Target, the putative Se/S carrier protein-like domain-containing protein from Helicobacter sp. MIT 99-5507: MQKKKNKAMKGYLIFDVDFYAFQVEKLLKQSKISHKITTIPREISSDCGIAIYIDDFSLVDLLLTNYNIPYKFKEIKN

Starting binder, a nanobody (VHH) numbered sequentially along its chain: QVQLQESGGGLVQAGGSLRLSCAASGRTSDLYTMGWFRQAPGKEREFVTAISWSSGATNYADSVKGRFTISRDNAKNTAYLQMNSLKPEDTAVYYCAGAELLGVTRLEYFAYWGQGTQVTVSS

A model of the two together, with the target as the first chain:
Amino acid sequence: MQKKKNKAMKGYLIFDVDFYAFQVEKLLKQSKISHKITTIPREISSDCGIAIYIDDFSLVDLLLTNYNIPYKFKEIKN
Amino acid sequence: QVQLQESGGGLVQAGGSLRLSCAASGRTSDLYTMGWFRQAPGKEREFVTAISWSSGATNYADSVKGRFTISRDNAKNTAYLQMNSLKPEDTAVYYCAGAELLGVTRLEYFAYWGQGTQVTVSS
Repeated sequence: MQKKKNKAMKGYLIFDVDFYAFQVEKLLKQSKISHKITTIPREISSDCGIAIYIDDFSLVDLLLTNYNIPYKFKEIKN
Repeated sequence: QVQLQESGGGLVQAGGSLRLSCAASGRTSDLYTMGWFRQAPGKEREFVTAISWSSGATNYADSVKGRFTISRDNAKNTAYLQMNSLKPEDTAVYYCAGAELLGVTRLEYFAYWGQGTQVTVSS
């Protein structure tokens, strides 16, 4: 489905290690980008860990492009 | 599994242009980043550029900024590399690469690779 290039894709940033999550949180705060620190939802993974909920993936992905901090994005539709 | 296939390489005079394509097939829902690396004779494979499959955000190596442009066509599962103002130093085998991660430019994060296409820039 062409999601109509939904500009406000929402979901969770997922990281291999908590250190990466904290680095990204710092960047989001510095850029005043809306986010919420949370635990990884059980629907996504049974592993414990830190995730970052965001409400504008395109903006966040653009911000993070040049920092070389690996992450996954899990979209929440609805 | 994801399969990547490059096309568009060749011989071109310095100052010229060339457009590479990389078609992805298979389990393309696992791809989040597509990019290009290159390897000149006697050198290590180096990052050229990458594009986020979802947002379109791009990253470029300093040596190609302003000359190369990466783009994507999600309907065709294809990434493109437009190479302008080519220099003999751009001579290399160009590899399309794919990653299941975002925000990456290091070779070890890319799990999927094409077989490479030769670009030769003559003076």

All structures and changes in binding described here were predicted by computation, and none was checked experimentally.

## Step 1: S54R

The edit S54R was made in CDR2 of the starting design, where the serine lay against target F57. By the model, the variant was more likely to bind, and it became the reference, the design on which subsequent edits were made and judged. R54 packed against target M9 and formed a salt bridge with target E75. The gain probably came from carrying a positive charge to a carboxylate beyond the reach of serine.

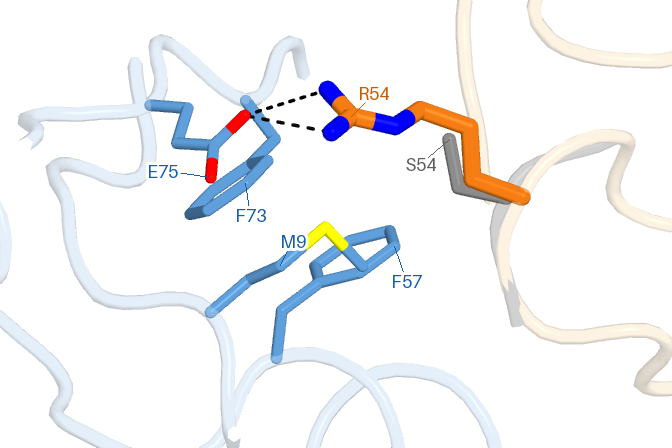
S54R with target M9, F57, F73 and E75, showing the old side chain in gray, the new one in orange and target residues in blue. The close-ups each come from a single predicted structure, whose polar contacts are dashed; the discussion ignores those that don't recur across predictions.

## Step 2: S52N and L102H

In CDR2, S52 hydrogen-bonded to target D61. In CDR3, L102 rested on target F57 and Y71 and shared a backbone hydrogen bond with Y71. With S52N and L102H together, the model rated binding far less likely, and the reference was kept. The variant could not be placed reliably on the target. Histidine may have been too polar for the aromatic patch, or asparagine too long beside D61, but the two effects were not separated.

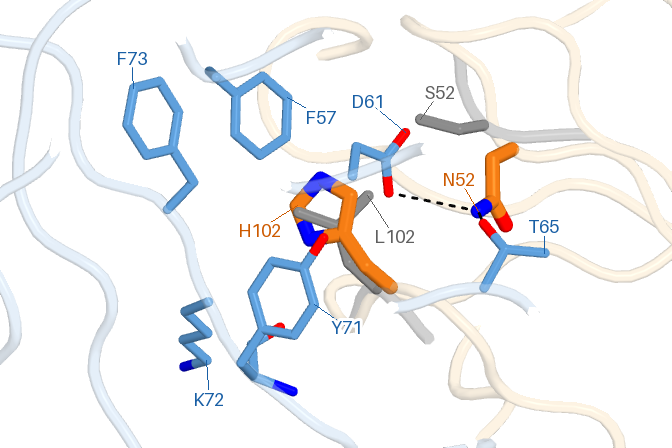
L102H and S52N with target F57, D61, T65, Y71, K72 and F73.

## Step 3: E100V

E100V replaced a CDR3 glutamate that only grazed target K72. The variant was less likely to bind, by the model, and was set aside. V100 made no persistent contact with the target, while binder R54 picked up packing against target F57. These contacts did not explain the decline; a short, branched hydrophobic residue may have suited this part of the loop poorly.

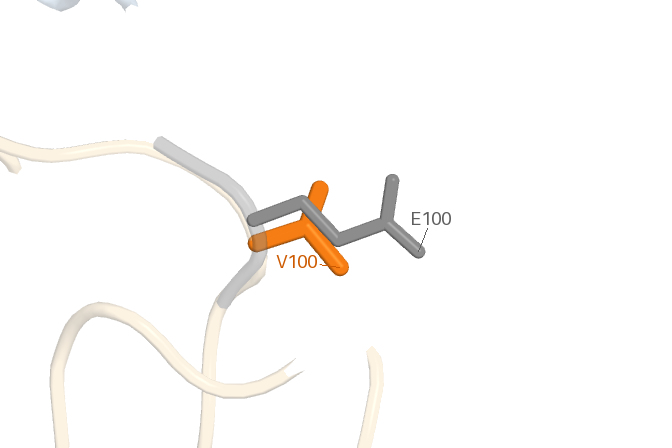
E100V, with no target residue near enough to be drawn.

## Step 4: L102P and T105V

Two CDR3 edits were combined: L102P at the leucine contacting target F57 and Y71, and T105V at a threonine that hydrogen-bonded to target N68 through both backbone and side chain. Predicted binding became much less likely, so neither edit was retained. No dependable binding geometry emerged. Proline lacks the amide hydrogen used in backbone pairing and valine lacks threonine's hydroxyl, so either could have loosened the loop from the target.

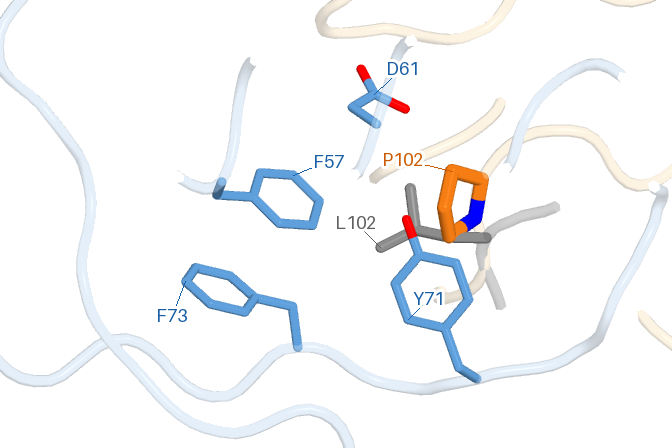
L102P with target F57, D61, Y71 and F73.

## Step 5: G103L

G103L added a side chain to the CDR3 glycine whose backbone was hydrogen-bonded to that of target I69. By the model, this edit alone made the nanobody far less likely to bind, and it was discarded. The position of the binder became uncertain. The close approach of the two backbones probably left no room for leucine, or required a conformation that glycine adopts more easily.

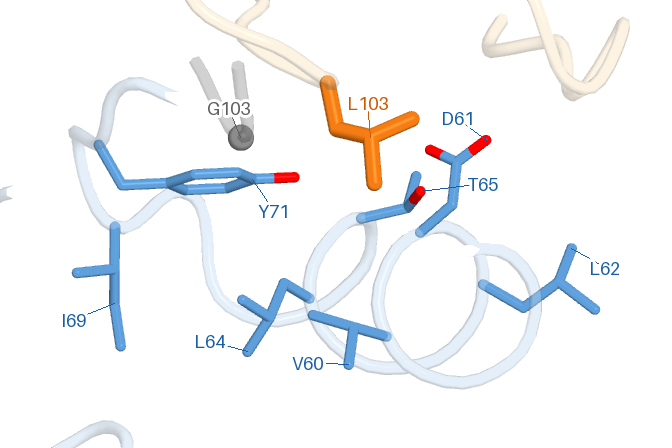
G103L with target V60, D61, L62, L64, T65, I69 and Y71.

## Step 6: A57I, L101Y and L102Y

This step combined A57I in CDR2 with L101Y and L102Y in CDR3. A57 had touched target L62, L101 had lain against target K72, and L102 had covered target F57 and Y71. The model judged the variant more likely to bind, and all three edits passed into the new reference.

I57 stayed against L62. Y101 hydrogen-bonded to target D16 and packed on D16, P70, Y71 and K72. Y102 kept the leucine's contacts, including the backbone bond, and extended to target K72 and F73. Elsewhere, binder Y32 came to rest on K72, and binder G103 lost its bond to target I69. The broad rings plausibly covered this surface more fully than the leucines had, although no single edit could be credited.

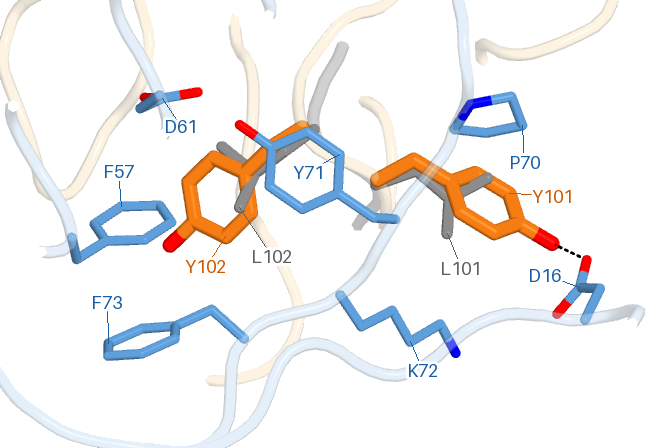
L102Y and L101Y with target D16, F57, D61, P70, Y71, K72 and F73.

## Step 7: Y101W

Y101W enlarged the ring that hydrogen-bonded to target D16 and lay over the target's P70–K72 stretch. The variant was far less likely to bind, by the model, and tyrosine was retained. W101 preserved the packing and also reached target F15, but made no hydrogen bond to D16. Binder Y32 lost contact with target K72, and binder S55 with target F57 and S58. Loss of the hydroxyl, perhaps with a shift of the binder to accommodate the indole, apparently outweighed the added surface.

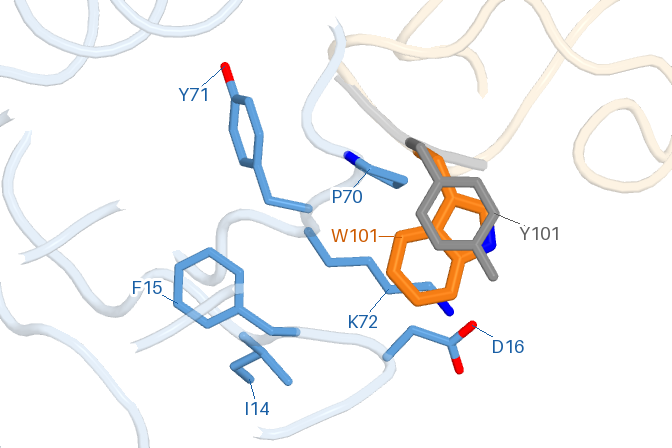
Y101W with target I14, F15, D16, P70, Y71 and K72.

## Step 8: S55T, Y102K and Y109S

S55T altered a CDR2 serine that hydrogen-bonded to target D61 and sat against F57, S58 and D61 on the target helix. In CDR3, Y102K replaced the ring on target F57 and Y71–F73, and Y109S the ring on target P70. The combination was modelled as much less likely to bind and was rejected. It had no well-defined position on the target. Removing both rings and putting a positive charge near target K72 were plausible causes, as was crowding by the threonine methyl group.

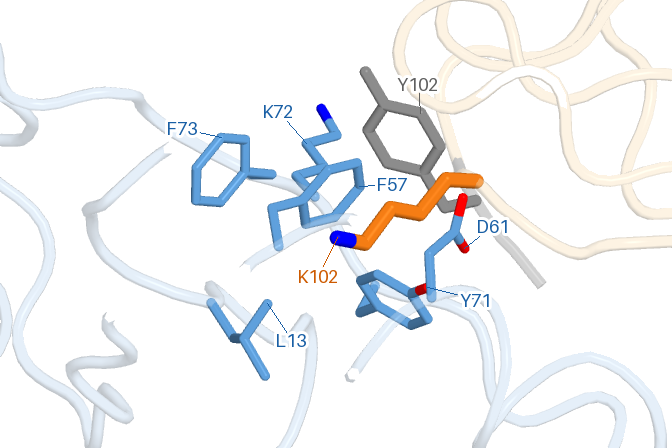
Y102K with target L13, F57, D61, Y71, K72 and F73, the variant superimposed on the earlier design's pose.

## Step 9: Y101S and V104T

Y101S shortened the residue spanning target D16 and P70–K72, while V104T added a hydroxyl to a CDR3 residue packed on target P70. By the model, binding was far less likely, and the reference stood.

S101 only brushed target Y71 and K72. T104 remained on P70 and hydrogen-bonded to target N68. Binder G103 regained its bond to target I69, and binder R106 bonded to target Y20 but stopped packing on N68. Binder Y32 and Y102 both lost contact with K72. The new hydrogen bonds probably could not replace the ring at 101 and its link to D16, though V104T was not tested alone.

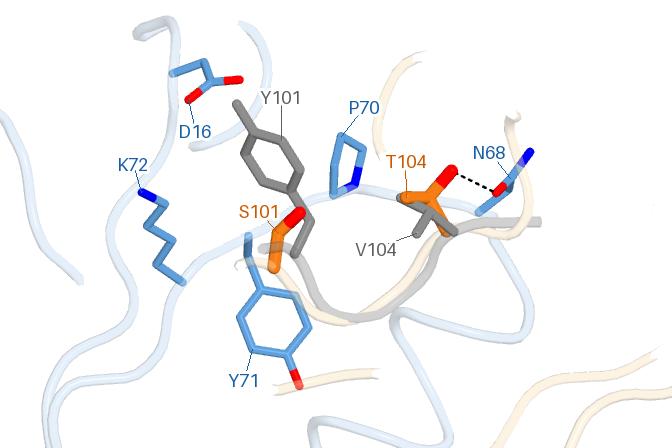
Y101S and V104T with target D16, N68, P70, Y71 and K72.

## Step 10: N59S

N59S was made in CDR2, where the reference's asparagine leaned on target T65 near the end of a helix. The model found this variant more likely to bind, and it was adopted as the reference. S59 gave up the T65 contact and hydrogen-bonded to target N66, a partner that N59 had engaged in the starting design but no longer did. The shorter side chain may have made that bond more easily in the altered interface.

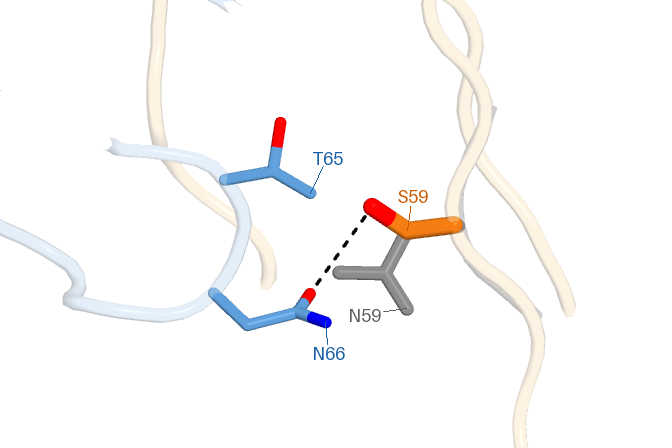
N59S with target T65 and N66.

## Step 11: E100R and R106S

Within CDR3, E100R reversed the charge of the residue grazing target K72, and R106S shortened an arginine that packed on target N68 and bonded to it through the backbone. Together they raised the modelled likelihood of binding, and both were carried forward.

R100 remained marginal to the interface. S106 kept the backbone bond to N68 and added one from its side chain. Binder G103 recovered its bond to target I69 and binder Y109 bonded to target Y20, whereas binder Y101 stopped packing on target Y71 and binder T105 lost its side-chain bond to N68. Serine may have let the loop settle more closely around N68, but its contribution was not isolated from that of R100.

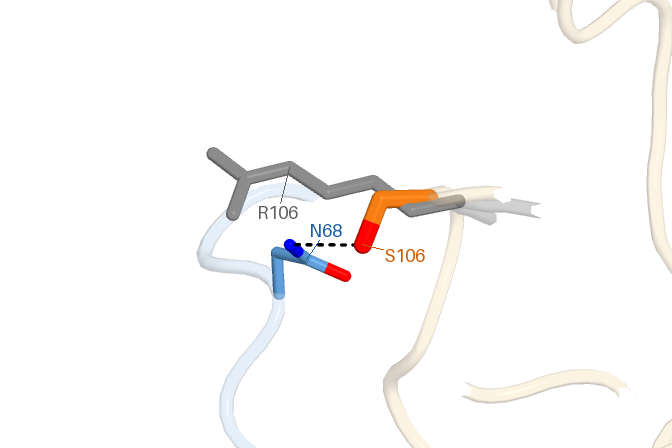
R106S with target N68.

## Step 12: Y109R

Y109R replaced the CDR3 tyrosine that hydrogen-bonded to target Y20 and packed on target N68 and P70. By the model, the variant was about as likely to bind as the reference, which was left unchanged. R109 maintained the Y20 bond and P70 packing and bonded to the backbone of N68, while binder Y101 again touched target Y71. A long side chain with a polar tip appeared able to stand in for the ring.

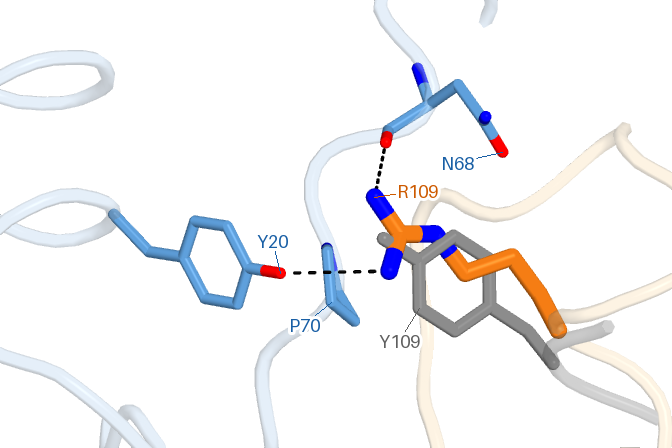
Y109R with target Y20, N68 and P70.

## Step 13: S55R and G103I

S55R lengthened the serine bonded to target D61, and G103I replaced the glycine, whose backbone now paired with target N68 as well as I69. The model made this pair far less likely to bind, and it was dropped. No convincing complex was obtained. Isoleucine probably met the same obstacle as leucine in step 5, leaving the effect of arginine at 55 unknown.

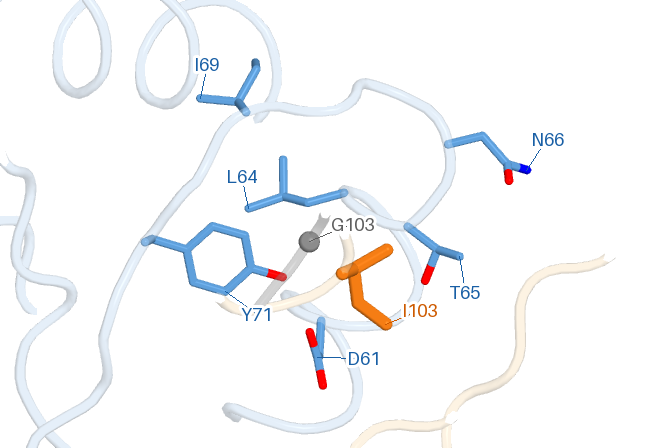
G103I with target D61, L64, T65, N66, I69 and Y71, the variant superimposed on the earlier design's pose.

## Step 14: G103E and S106D

G103E and S106D introduced acidic side chains at the glycine paired with target N68 and I69 and at the serine bonded to N68. Binding was predicted to be much less likely, and neither edit was kept. The binder's placement was again unreliable. Glutamate would have added both bulk and charge close to target D61, and aspartate could not donate a hydrogen bond as the serine hydroxyl could; either may have contributed.

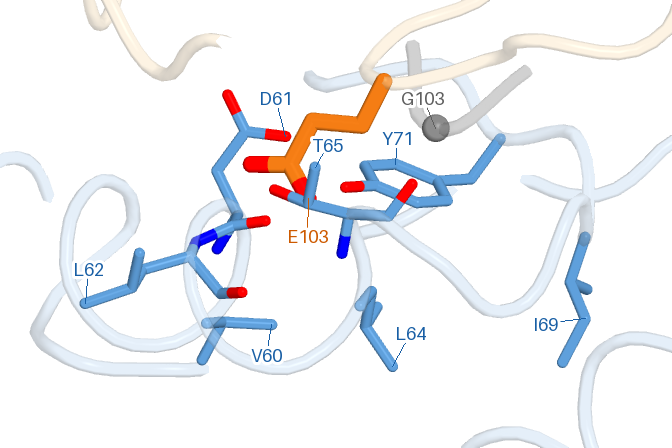
G103E with target V60, D61, L62, L64, T65, I69 and Y71, the variant superimposed on the earlier design's pose.

## Step 15: Y101F and G103N

Y101F removed the hydroxyl from the ring that bonded to target D16 and packed on D16, P70 and K72. G103N placed a small polar side chain at the glycine paired with target N68 and I69. This variant was far less likely to bind, by the model, and did not replace the reference. Its orientation on the target was unresolved. Asparagine often mimics glycine's backbone conformations, so the result hinted at a lack of space, although loss of the D16 bond could also have accounted for it.

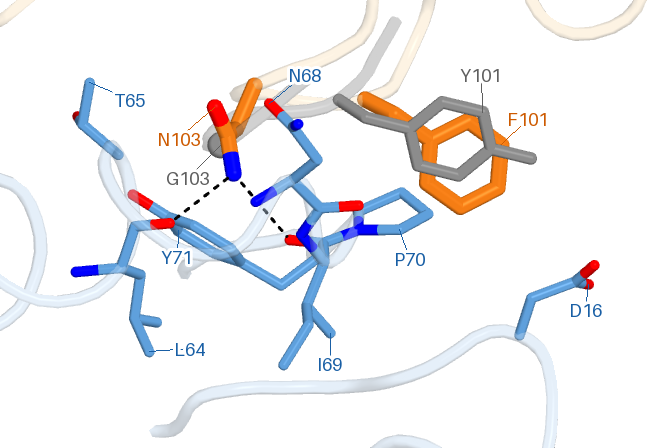
G103N and Y101F with target D16, L64, T65, N68, I69, P70 and Y71.

## Step 16: Y32Q

Y32Q changed the CDR1 tyrosine resting on target K72. The modelled likelihood of binding was essentially unchanged, and the reference was retained. Q32 had no lasting contact with the target, and binder Y101 regained packing on target Y71. The CDR1 contact seemed dispensable, perhaps because binder Y101 and Y102 already flanked K72.

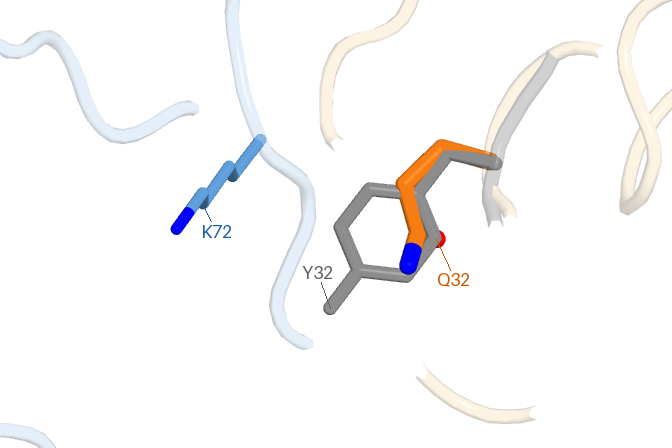
Y32Q with target K72.

## Step 17: Y102D

Y102D replaced the ring that packed on target F57, Y71, K72 and F73, at the position backbone-bonded to Y71. By the model, the variant was far less likely to bind, and Y102 was kept. No trustworthy bound arrangement was found. A short carboxylate was probably unable to cover the aromatic patch and costly to bury there, consistent with the declines in variants carrying histidine, proline or lysine at this position.

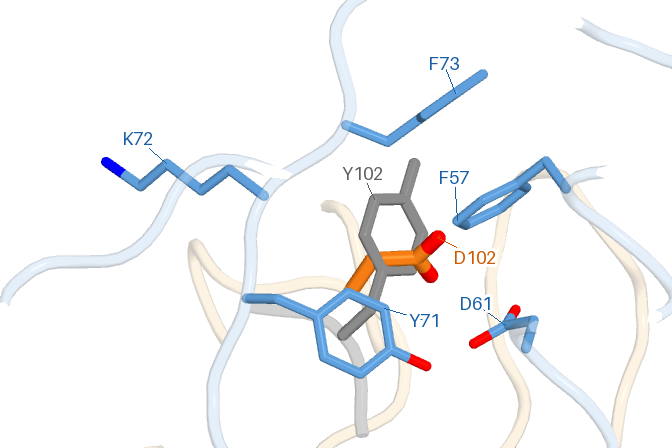
Y102D with target F57, D61, Y71, K72 and F73, the variant superimposed on the earlier design's pose.

## Final design and target preferences

The best design was the reference from step 11, carrying S54R, A57I, N59S, E100R, L101Y, L102Y and R106S. By the model, it was far more likely to bind than the starting nanobody, and its interface was predicted with confidence.

Final sequence: QVQLQESGGGLVQAGGSLRLSCAASGRTSDLYTMGWFRQAPGKEREFVTAISWRSGITSYADSVKGRFTISRDNAKNTAYLQMNSLKPEDTAVYYCAGARYYGVTSLEYFAYWGQGTQVTVSS

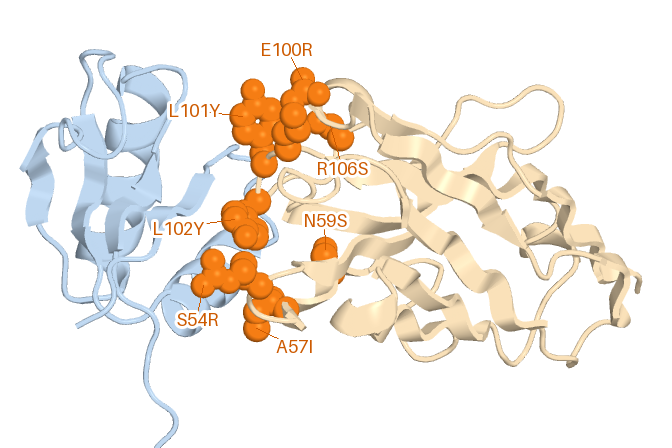
The final complex, with the target in pale blue, the binder in pale orange and side chains differing from the start as orange spheres.

The predictions favored a CDR3 lying close along target N68–F73, held by backbone hydrogen bonds. Its core was tyrosine at 101, whose hydroxyl reached target D16; a large, uncharged residue at 102, tyrosine in the best design, on target F57, Y71 and F73; and glycine at 103. Binder V104 covered target P70, and the small polar T105 and S106 engaged target N68. Position 109 accepted tyrosine or arginine beside target Y20, and the ring at 32 was optional.

In CDR2, the predictions favored arginine at 54 for target E75 and serine at 59 for target N66. The best design also kept serines at 52 and 55 on target D61 and had isoleucine at 57 on target L62, although these positions were never varied alone.

The predictions argued against adding a side chain at 103, placing a charge at 102, losing the bond from 101 to target D16, or putting valine at 100. Extra contacts elsewhere did not make up for disturbing the CDR3 core.